Side-chain swaps in a minibinder against a nuclear transport factor 2 family protein

How can a small helical protein cover a patch of greasy side chains while also satisfying the charges, histidines and exposed backbone around it? Nonpolar groups gain from leaving water, but polar groups pay for it unless they find a new partner. That is the problem posed by this site on a nuclear transport factor 2 family protein from Microbacterium.

The target sequence: MDEISRAANSAIEQLELELIVRDFITVLNEGSTRELHAFLADDIRYQPSAERTICGRSAVVSMIEDIKHTFEEWRTSMVSVAVTGDVVLAEQSLVLRLPGCRPHLVMGFASFRLESSRIAAWHQIHA

The starting binder, 66 residues long: NDEDEKEIEKILALYVKKLFLVAGKKDAEALIKLLDELLEKLSGFDVDEAKEYIEEFKEIVKKASQ

Predicted starting complex, target first:
């Protein structure tokens, strides 16, 4: 009884974290950059590649703005998702396209650590 | 043709990696330089719409830096 209840609560909590990240990705793909602020911790640490760390909500949003302006299409799909503790792990597929060109597909992986229902750490690699 | 498309994909892949190093730094000069390099790499291909799009973005960056 107590074990079953505790397992159900843990599963609900993990689902909530996954849904926050999936909603973030939806906004990243389709929403305004203003809408991104609500998903990010003020002191977020973002690593868009192994070589760079960006700290702070507004710095992350600025980087996203530059990237999204560069391409006519910049779209991330969540291929496989797993949750461990307060971390959401995702296999991702990224589509990039310039006008008149065929799309370029990039596989990638990301981790998102959640604190208080906001993303506090985001690490990304692309293949 | 397929060879052109493969070369364009290589150009874009390299550009994406460089973009992740420059984006969000609020360094218009660095971003404009990167966009000019991309335009140069694409100059030998029939991708006029893409080149026009990149020129448009470059002008946005220039205006924003004033």
């Amino acid at each position: 009884m107590d074990e079953i209840s505790r397992a159900a609560n843990s599963a609900i909590e993990q689902l909530e974290l996954e849904l926050i990240v999936r909603d973030f990705i939806t906004v990243l793909n389709e929403g305004s950059t203003r809408e991104l602020h609500a998903f990010l911790a003020d002191d977020i640490r973002y690593q868009p590649s192994a070589e760079r760390t960006i700290c702070g909500r507004s710095a992350v949003v600025s980087m996203i703005e530059d990237i999204k302006h560069t391409f006519e299409e910049w779209r991330t799909s969540m291929v496989s998702v797993a949750v461990t503790g307060d971390v959401v792990l995702a296999e991702q597929s990224l589509v990039l396209r310039l006008p008149g060109c065929r799309p370029h597909l990039v596989m990638g992986f990301a981790s998102f650590r959640l604190e208080s229902s906001r993303i506090a750490a985001w690490h990304q690699i692309h293949a | 043709n397929d060879e052109d498309e493969k070369e364009i994909e290589k150009i874009l892949a390299l550009y994406v990696k460089k973009l992740f190093l420059v984006a969000g730094k609020k360094d218009a000069e660095a971003l404009i330089k990167l966009l000019d390099e991309l335009l140069e790499k694409l100059s030998g291909f029939d991708v006029d719409e893409a080149k026009e799009y990149i020129e448009e973005f470059k002008e946005i960056v220039k205006k924003a830096s004033q």

All structures and binding effects here are computed predictions, and none is an experimental observation.

At the start, the binder's first helix lays Leu12, Val16, Leu19 and Phe20 against a target surface that includes Ile67, Phe71, Trp74 and Leu98. The following loop meets target Arg52 and Asp66, and the third helix lies along target His69 to Glu72 and Leu98 to Gly100. Each candidate is compared with the reference, the best design so far.

What happens if K6E and L12F are made together in the first helix? The candidate is predicted to bind more weakly. Binder Lys6 has no lasting target contact, while Leu12 rests on target Leu98. A phenyl ring might crowd that spot, but the candidate cannot be placed reliably, and neither swap can be blamed alone.

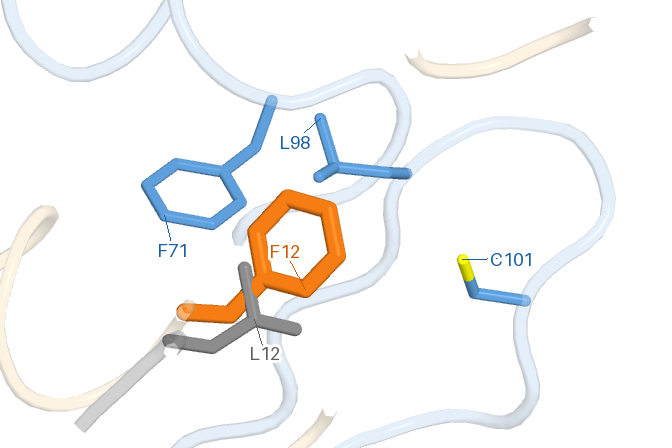
L12F is overlaid on the reference pose near target Phe71, Leu98 and Cys101, with the old side chain gray, the new one orange and target residues blue. Dashes in these pictures mark polar contacts in a single prediction; the text follows the consensus of the predictions, so the two can differ.

How does V22Y, at the end of the first helix, fare? The modelled interaction gets weaker. Binder Val22 only grazes target Arg52. An aromatic ring can stack on arginine, but there is no trustworthy structure to show what this tyrosine does, so the loss goes unexplained.

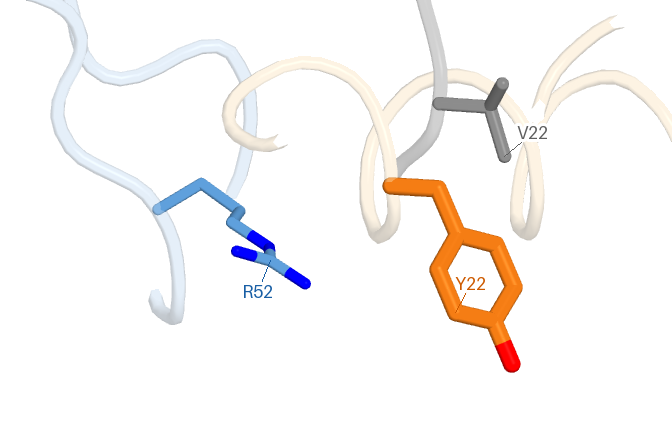
V22Y is shown beside target Arg52.

And G24D, in the loop that follows? This swap is predicted to be harmful. The backbone of binder Gly24 hydrogen-bonds to target Asp66. The new arrangement is uncertain, but two nearby carboxylates would plausibly repel, and the loop may need glycine's flexibility.

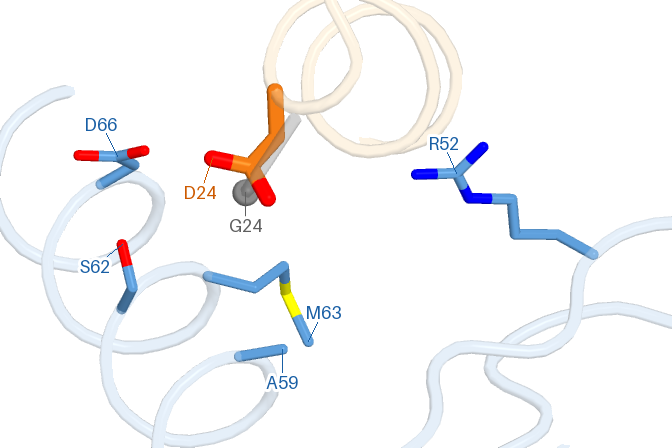
G24D is shown with target Arg52, Ser62, Met63 and Asp66.

What does L21F do in the first helix? It gives a poorer predicted binder. Binder Leu21 hydrogen-bonds to target Arg52 through backbone, which a larger side chain would not obviously improve. With no dependable placement for the candidate, the cause stays open.

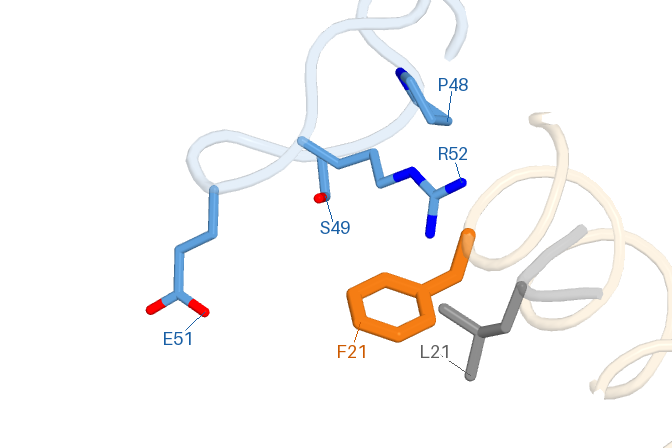
L21F appears near target Pro48, Glu51 and Arg52.

In the third helix, what comes of A50R? Predicted binding weakens, so the starting design remains the reference. Binder Ala50 sits against target Leu98, close enough for a backbone-to-backbone hydrogen bond with Pro99. The candidate finds no convincing fit, perhaps because arginine is too bulky for so close an approach.

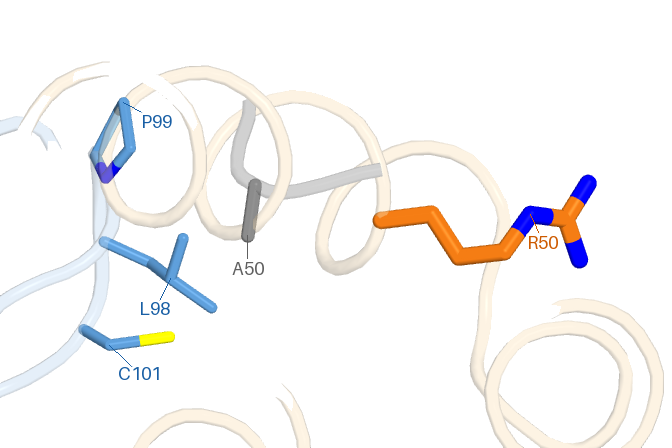
A50R is overlaid on the reference pose beside target Leu98, Pro99 and Cys101.

What about F57K, farther along that helix? The candidate is predicted to bind more tightly and becomes the reference. Binder Phe57 lies against target His69 and Thr70, whereas lysine keeps only His69. Elsewhere, binder Glu9 gains a hydrogen bond to target His104, and binder Tyr53 shifts one from the backbone of target His69 to that of Glu72. A flexible, charged side chain may suit this polar edge better than a phenyl ring.

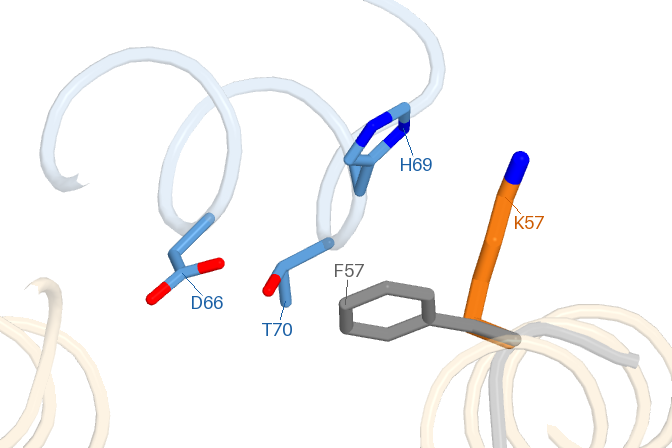
F57K is shown with target Asp66, His69 and Thr70.

Does L19M, in the first helix, make a difference? It is predicted to be harmful. Binder Leu19 presses on target Ile67, while methionine meets Thr70 instead. Binder Ala23 picks up Ile67, but Glu9 loses its bond to target His104. Branched leucine probably fits this nonpolar spot better.

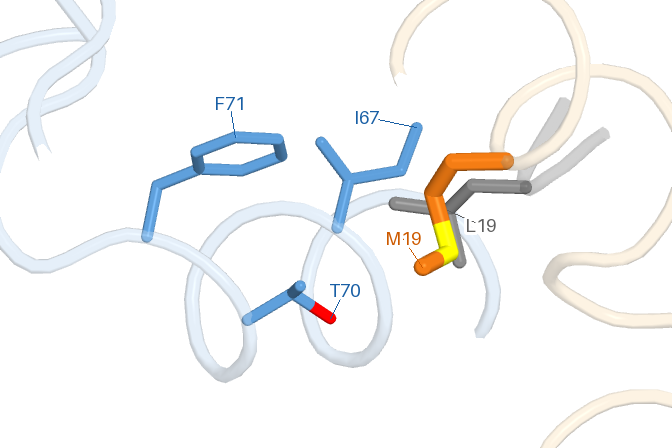
L19M is drawn among target Ile67, Thr70 and Phe71.

What follows when Y53F removes a hydroxyl from the third helix? The modelled interaction gets stronger, and the swap is kept. Binder Tyr53 hydrogen-bonds to the backbone of target Phe71 and Glu72. Phenylalanine gives up those bonds, still lies against both residues, Leu98 and Pro99, and adds Thr70. The bonds may not have repaid the cost of taking the hydroxyl out of water.

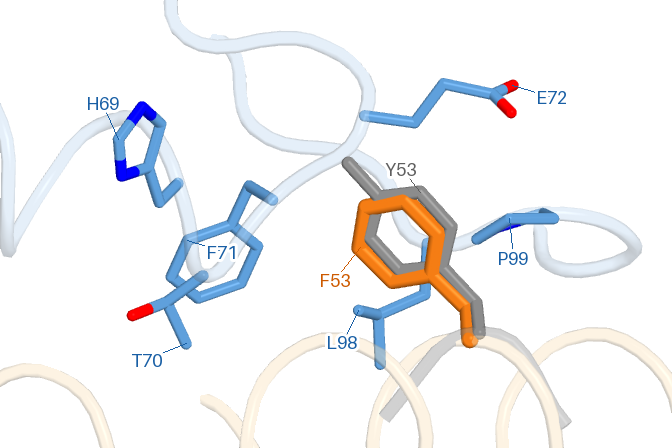
Y53F is shown with target Thr70, Phe71, Glu72, Leu98 and Pro99.

How do L21F and F53Y behave together? They make a poorer predicted binder. Binder Phe21 keeps leucine's backbone bond to target Arg52, while Tyr53 regains its bonds to the target backbone and loses touch with Thr70. Each of these binder residues is disfavored in an earlier single comparison, so both may contribute.

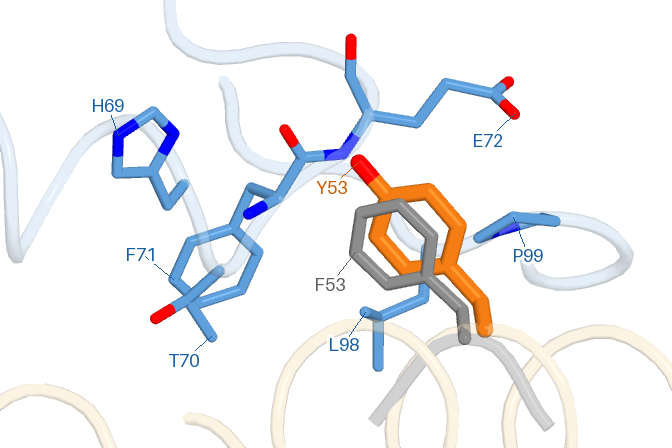
F53Y is shown with target Thr70, Phe71, Glu72, Leu98 and Pro99.

What if L19K puts a charge in the first helix? The candidate is predicted to bind far more weakly. In this reference, binder Leu19 covers target Ile67 and Thr70, and the lysine version has no reliable docked position. Burying an unpaired charge is a likely cost, on top of the shape preference that methionine suggests.

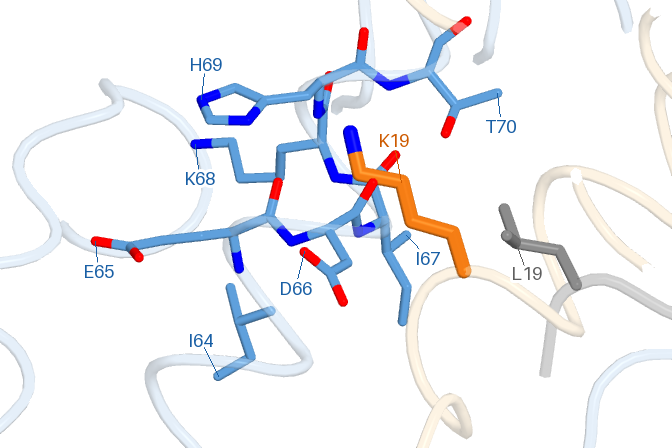
L19K is overlaid on the reference pose near target Asp66, Ile67 and Thr70.

And lysine in the third helix, through F53K? The modelled interaction gets much weaker. Binder Phe53 spans target Thr70 to Glu72, Leu98 and Pro99, but with lysine the complex is left uncertain. Taken with tyrosine, this suggests that the position favors a broad nonpolar ring.

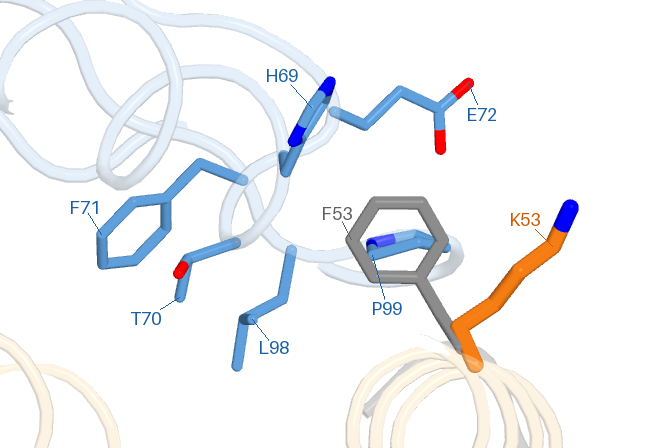
F53K appears among target Phe71, Glu72, Leu98 and Pro99.

What does A13D bring to the first helix? It is predicted to be helpful and is carried forward. Binder Ala13 scarcely reaches target His104, whereas aspartate hydrogen-bonds to it. The gain plausibly comes from giving the histidine a polar partner while sacrificing little packing.

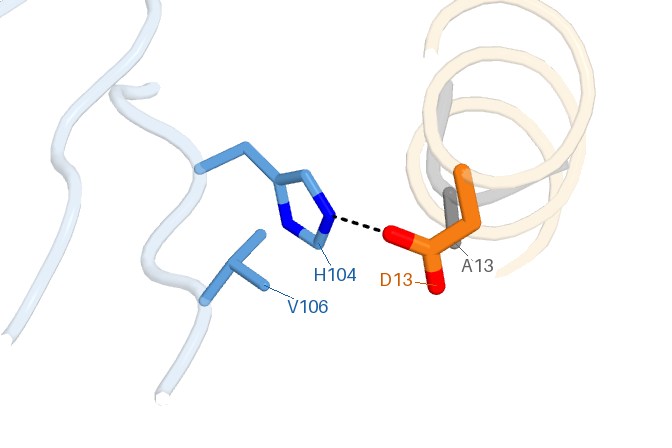
A13D is shown beside target His104 and Val106.

How does L35Y, in the second helix, turn out? This candidate is a better predicted binder and takes over as the reference. Binder Leu35 makes no consistent target contact, but tyrosine rests on target Thr70 and hydrogen-bonds to it, so its longer reach probably helps. Binder Ile54 also gains contact with target Leu98, and Lys57 a backbone bond to target His69, while hydrogen bonds from binder Leu21 and Glu49 disappear.

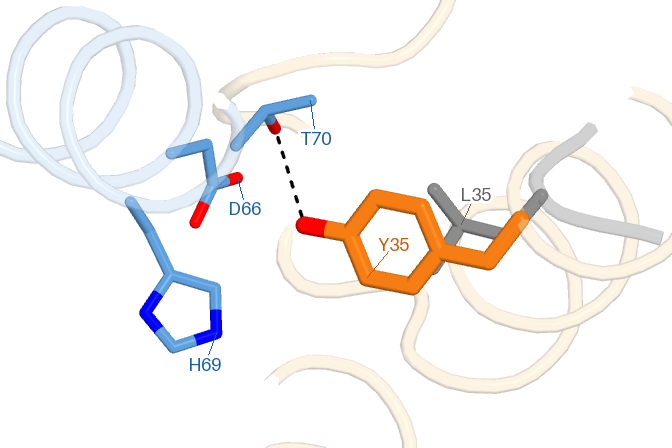
L35Y is drawn with target Asp66, His69 and Thr70.

What is the net effect of A23V in the loop and I54V in the third helix? Predicted binding is about unchanged, and the reference stays. Binder Val23 keeps the backbone bond to target Arg52 but trades Met63 for Asp66 and Ile67. Binder Val54 falls short of target Leu98, which isoleucine touches, and other packing shifts too. Both swaps may be harmless, or their effects may cancel.

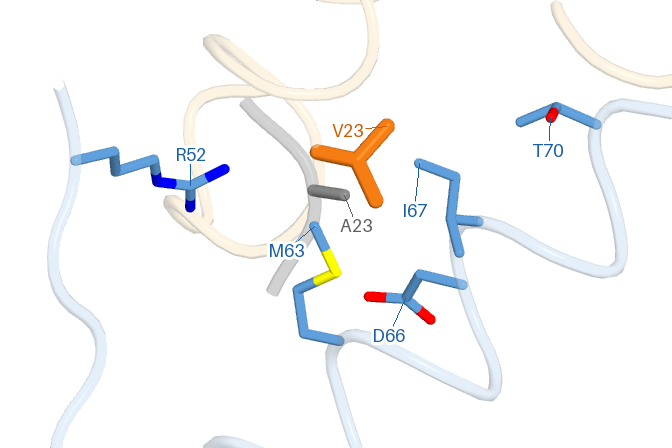
A23V is shown with target Arg52, Met63, Asp66 and Ile67.

What of two histidines in the first helix, E9H and Y15H? The candidate is predicted to bind more tightly, and both are kept. Binder Glu9 forms a salt bridge with target Arg102 and touches His104. Its replacement hydrogen-bonds to both His104 and the backbone of Arg102. Binder Tyr15 by now has no stable contact, and His15 only brushes target Thr70 and Phe71. The contacts change more at position 9, but the credit belongs to the pair.

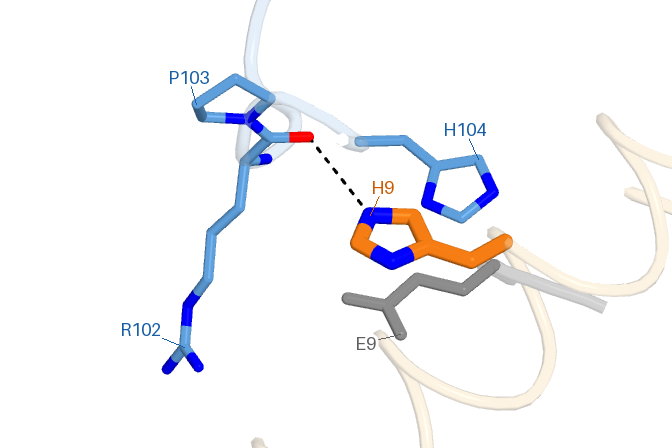
E9H appears beside target Arg102, Pro103 and His104.

Where does I54A, in the third helix, lead? It yields a far poorer predicted binder. Alanine loses isoleucine's contact with target Leu98. Binder His9 also loses its bond to target Arg102, and Tyr35 and Lys57 lose interactions with target His69. Since valine also misses Leu98 without a net penalty, that contact alone may not explain the drop. Alanine may support the helices less well, or A23V may have masked valine's cost.

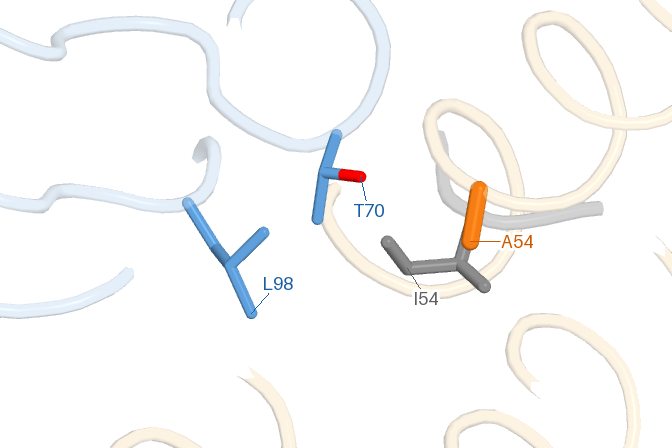
I54A is shown with target Thr70 and Leu98.

Does reversing a third-helix charge with E49R matter? The swap is predicted to be harmless but brings no clear gain, so it is not kept. Binder Glu49 lies against target Pro99 and Gly100, and arginine retains Pro99. Neither forms a salt bridge with the target, which may explain the indifference.

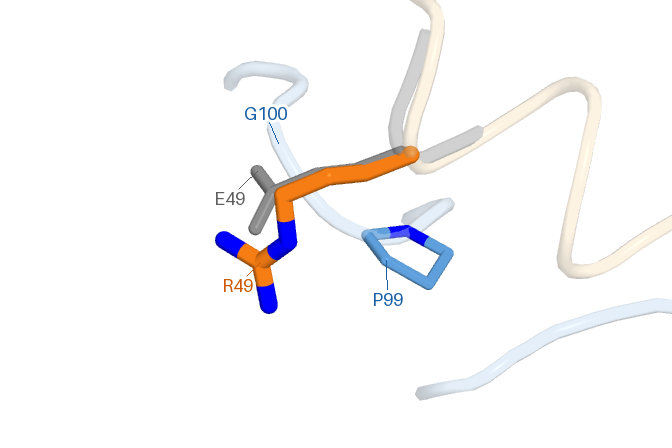
E49R is drawn beside target Pro99 and Gly100.

The best design overall carries E9H, A13D, Y15H, L35Y, Y53F and F57K. It is a far better predicted binder than the start, and its interface is modelled with confidence.

Its sequence: NDEDEKEIHKILDLHVKKLFLVAGKKDAEALIKLYDELLEKLSGFDVDEAKEFIEEKKEIVKKASQ

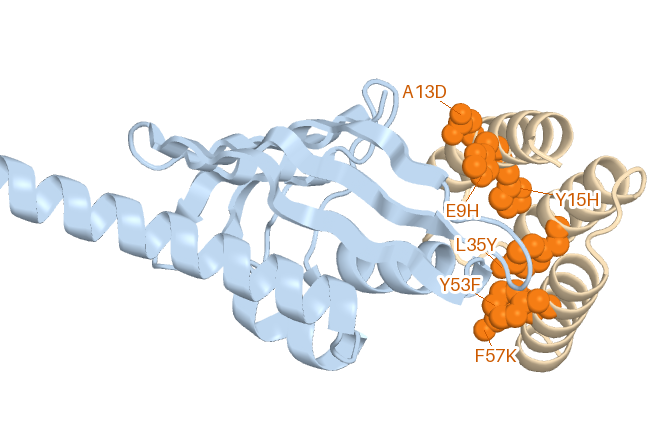
The final complex shows the target in pale blue and the binder in pale orange, with orange spheres for side chains that differ from the start.

So what does this target want? The predictions favor a nonpolar center, with binder Leu19 on target Ile67, binder Phe53 across target Phe71, Leu98 and Pro99, and binder Ile54 on target Leu98. Binder Leu12, Val16 and Phe20 complete that surface, though none is tested alone. Around it, the predictions favor polar partners: binder Asp13 for target His104, Tyr35 for target Thr70, Lys57 for target His69, and His9, introduced together with His15, for target Arg102 and His104.

They also favor keeping binder Gly24 and Ala50 small where the backbone approaches the target, while position 49 accepts either charge. They disfavor lysine at binder position 19 or 53, methionine at 19, a ring hydroxyl at 53, alanine at 54, and the aromatic replacements tried at 21 and 22.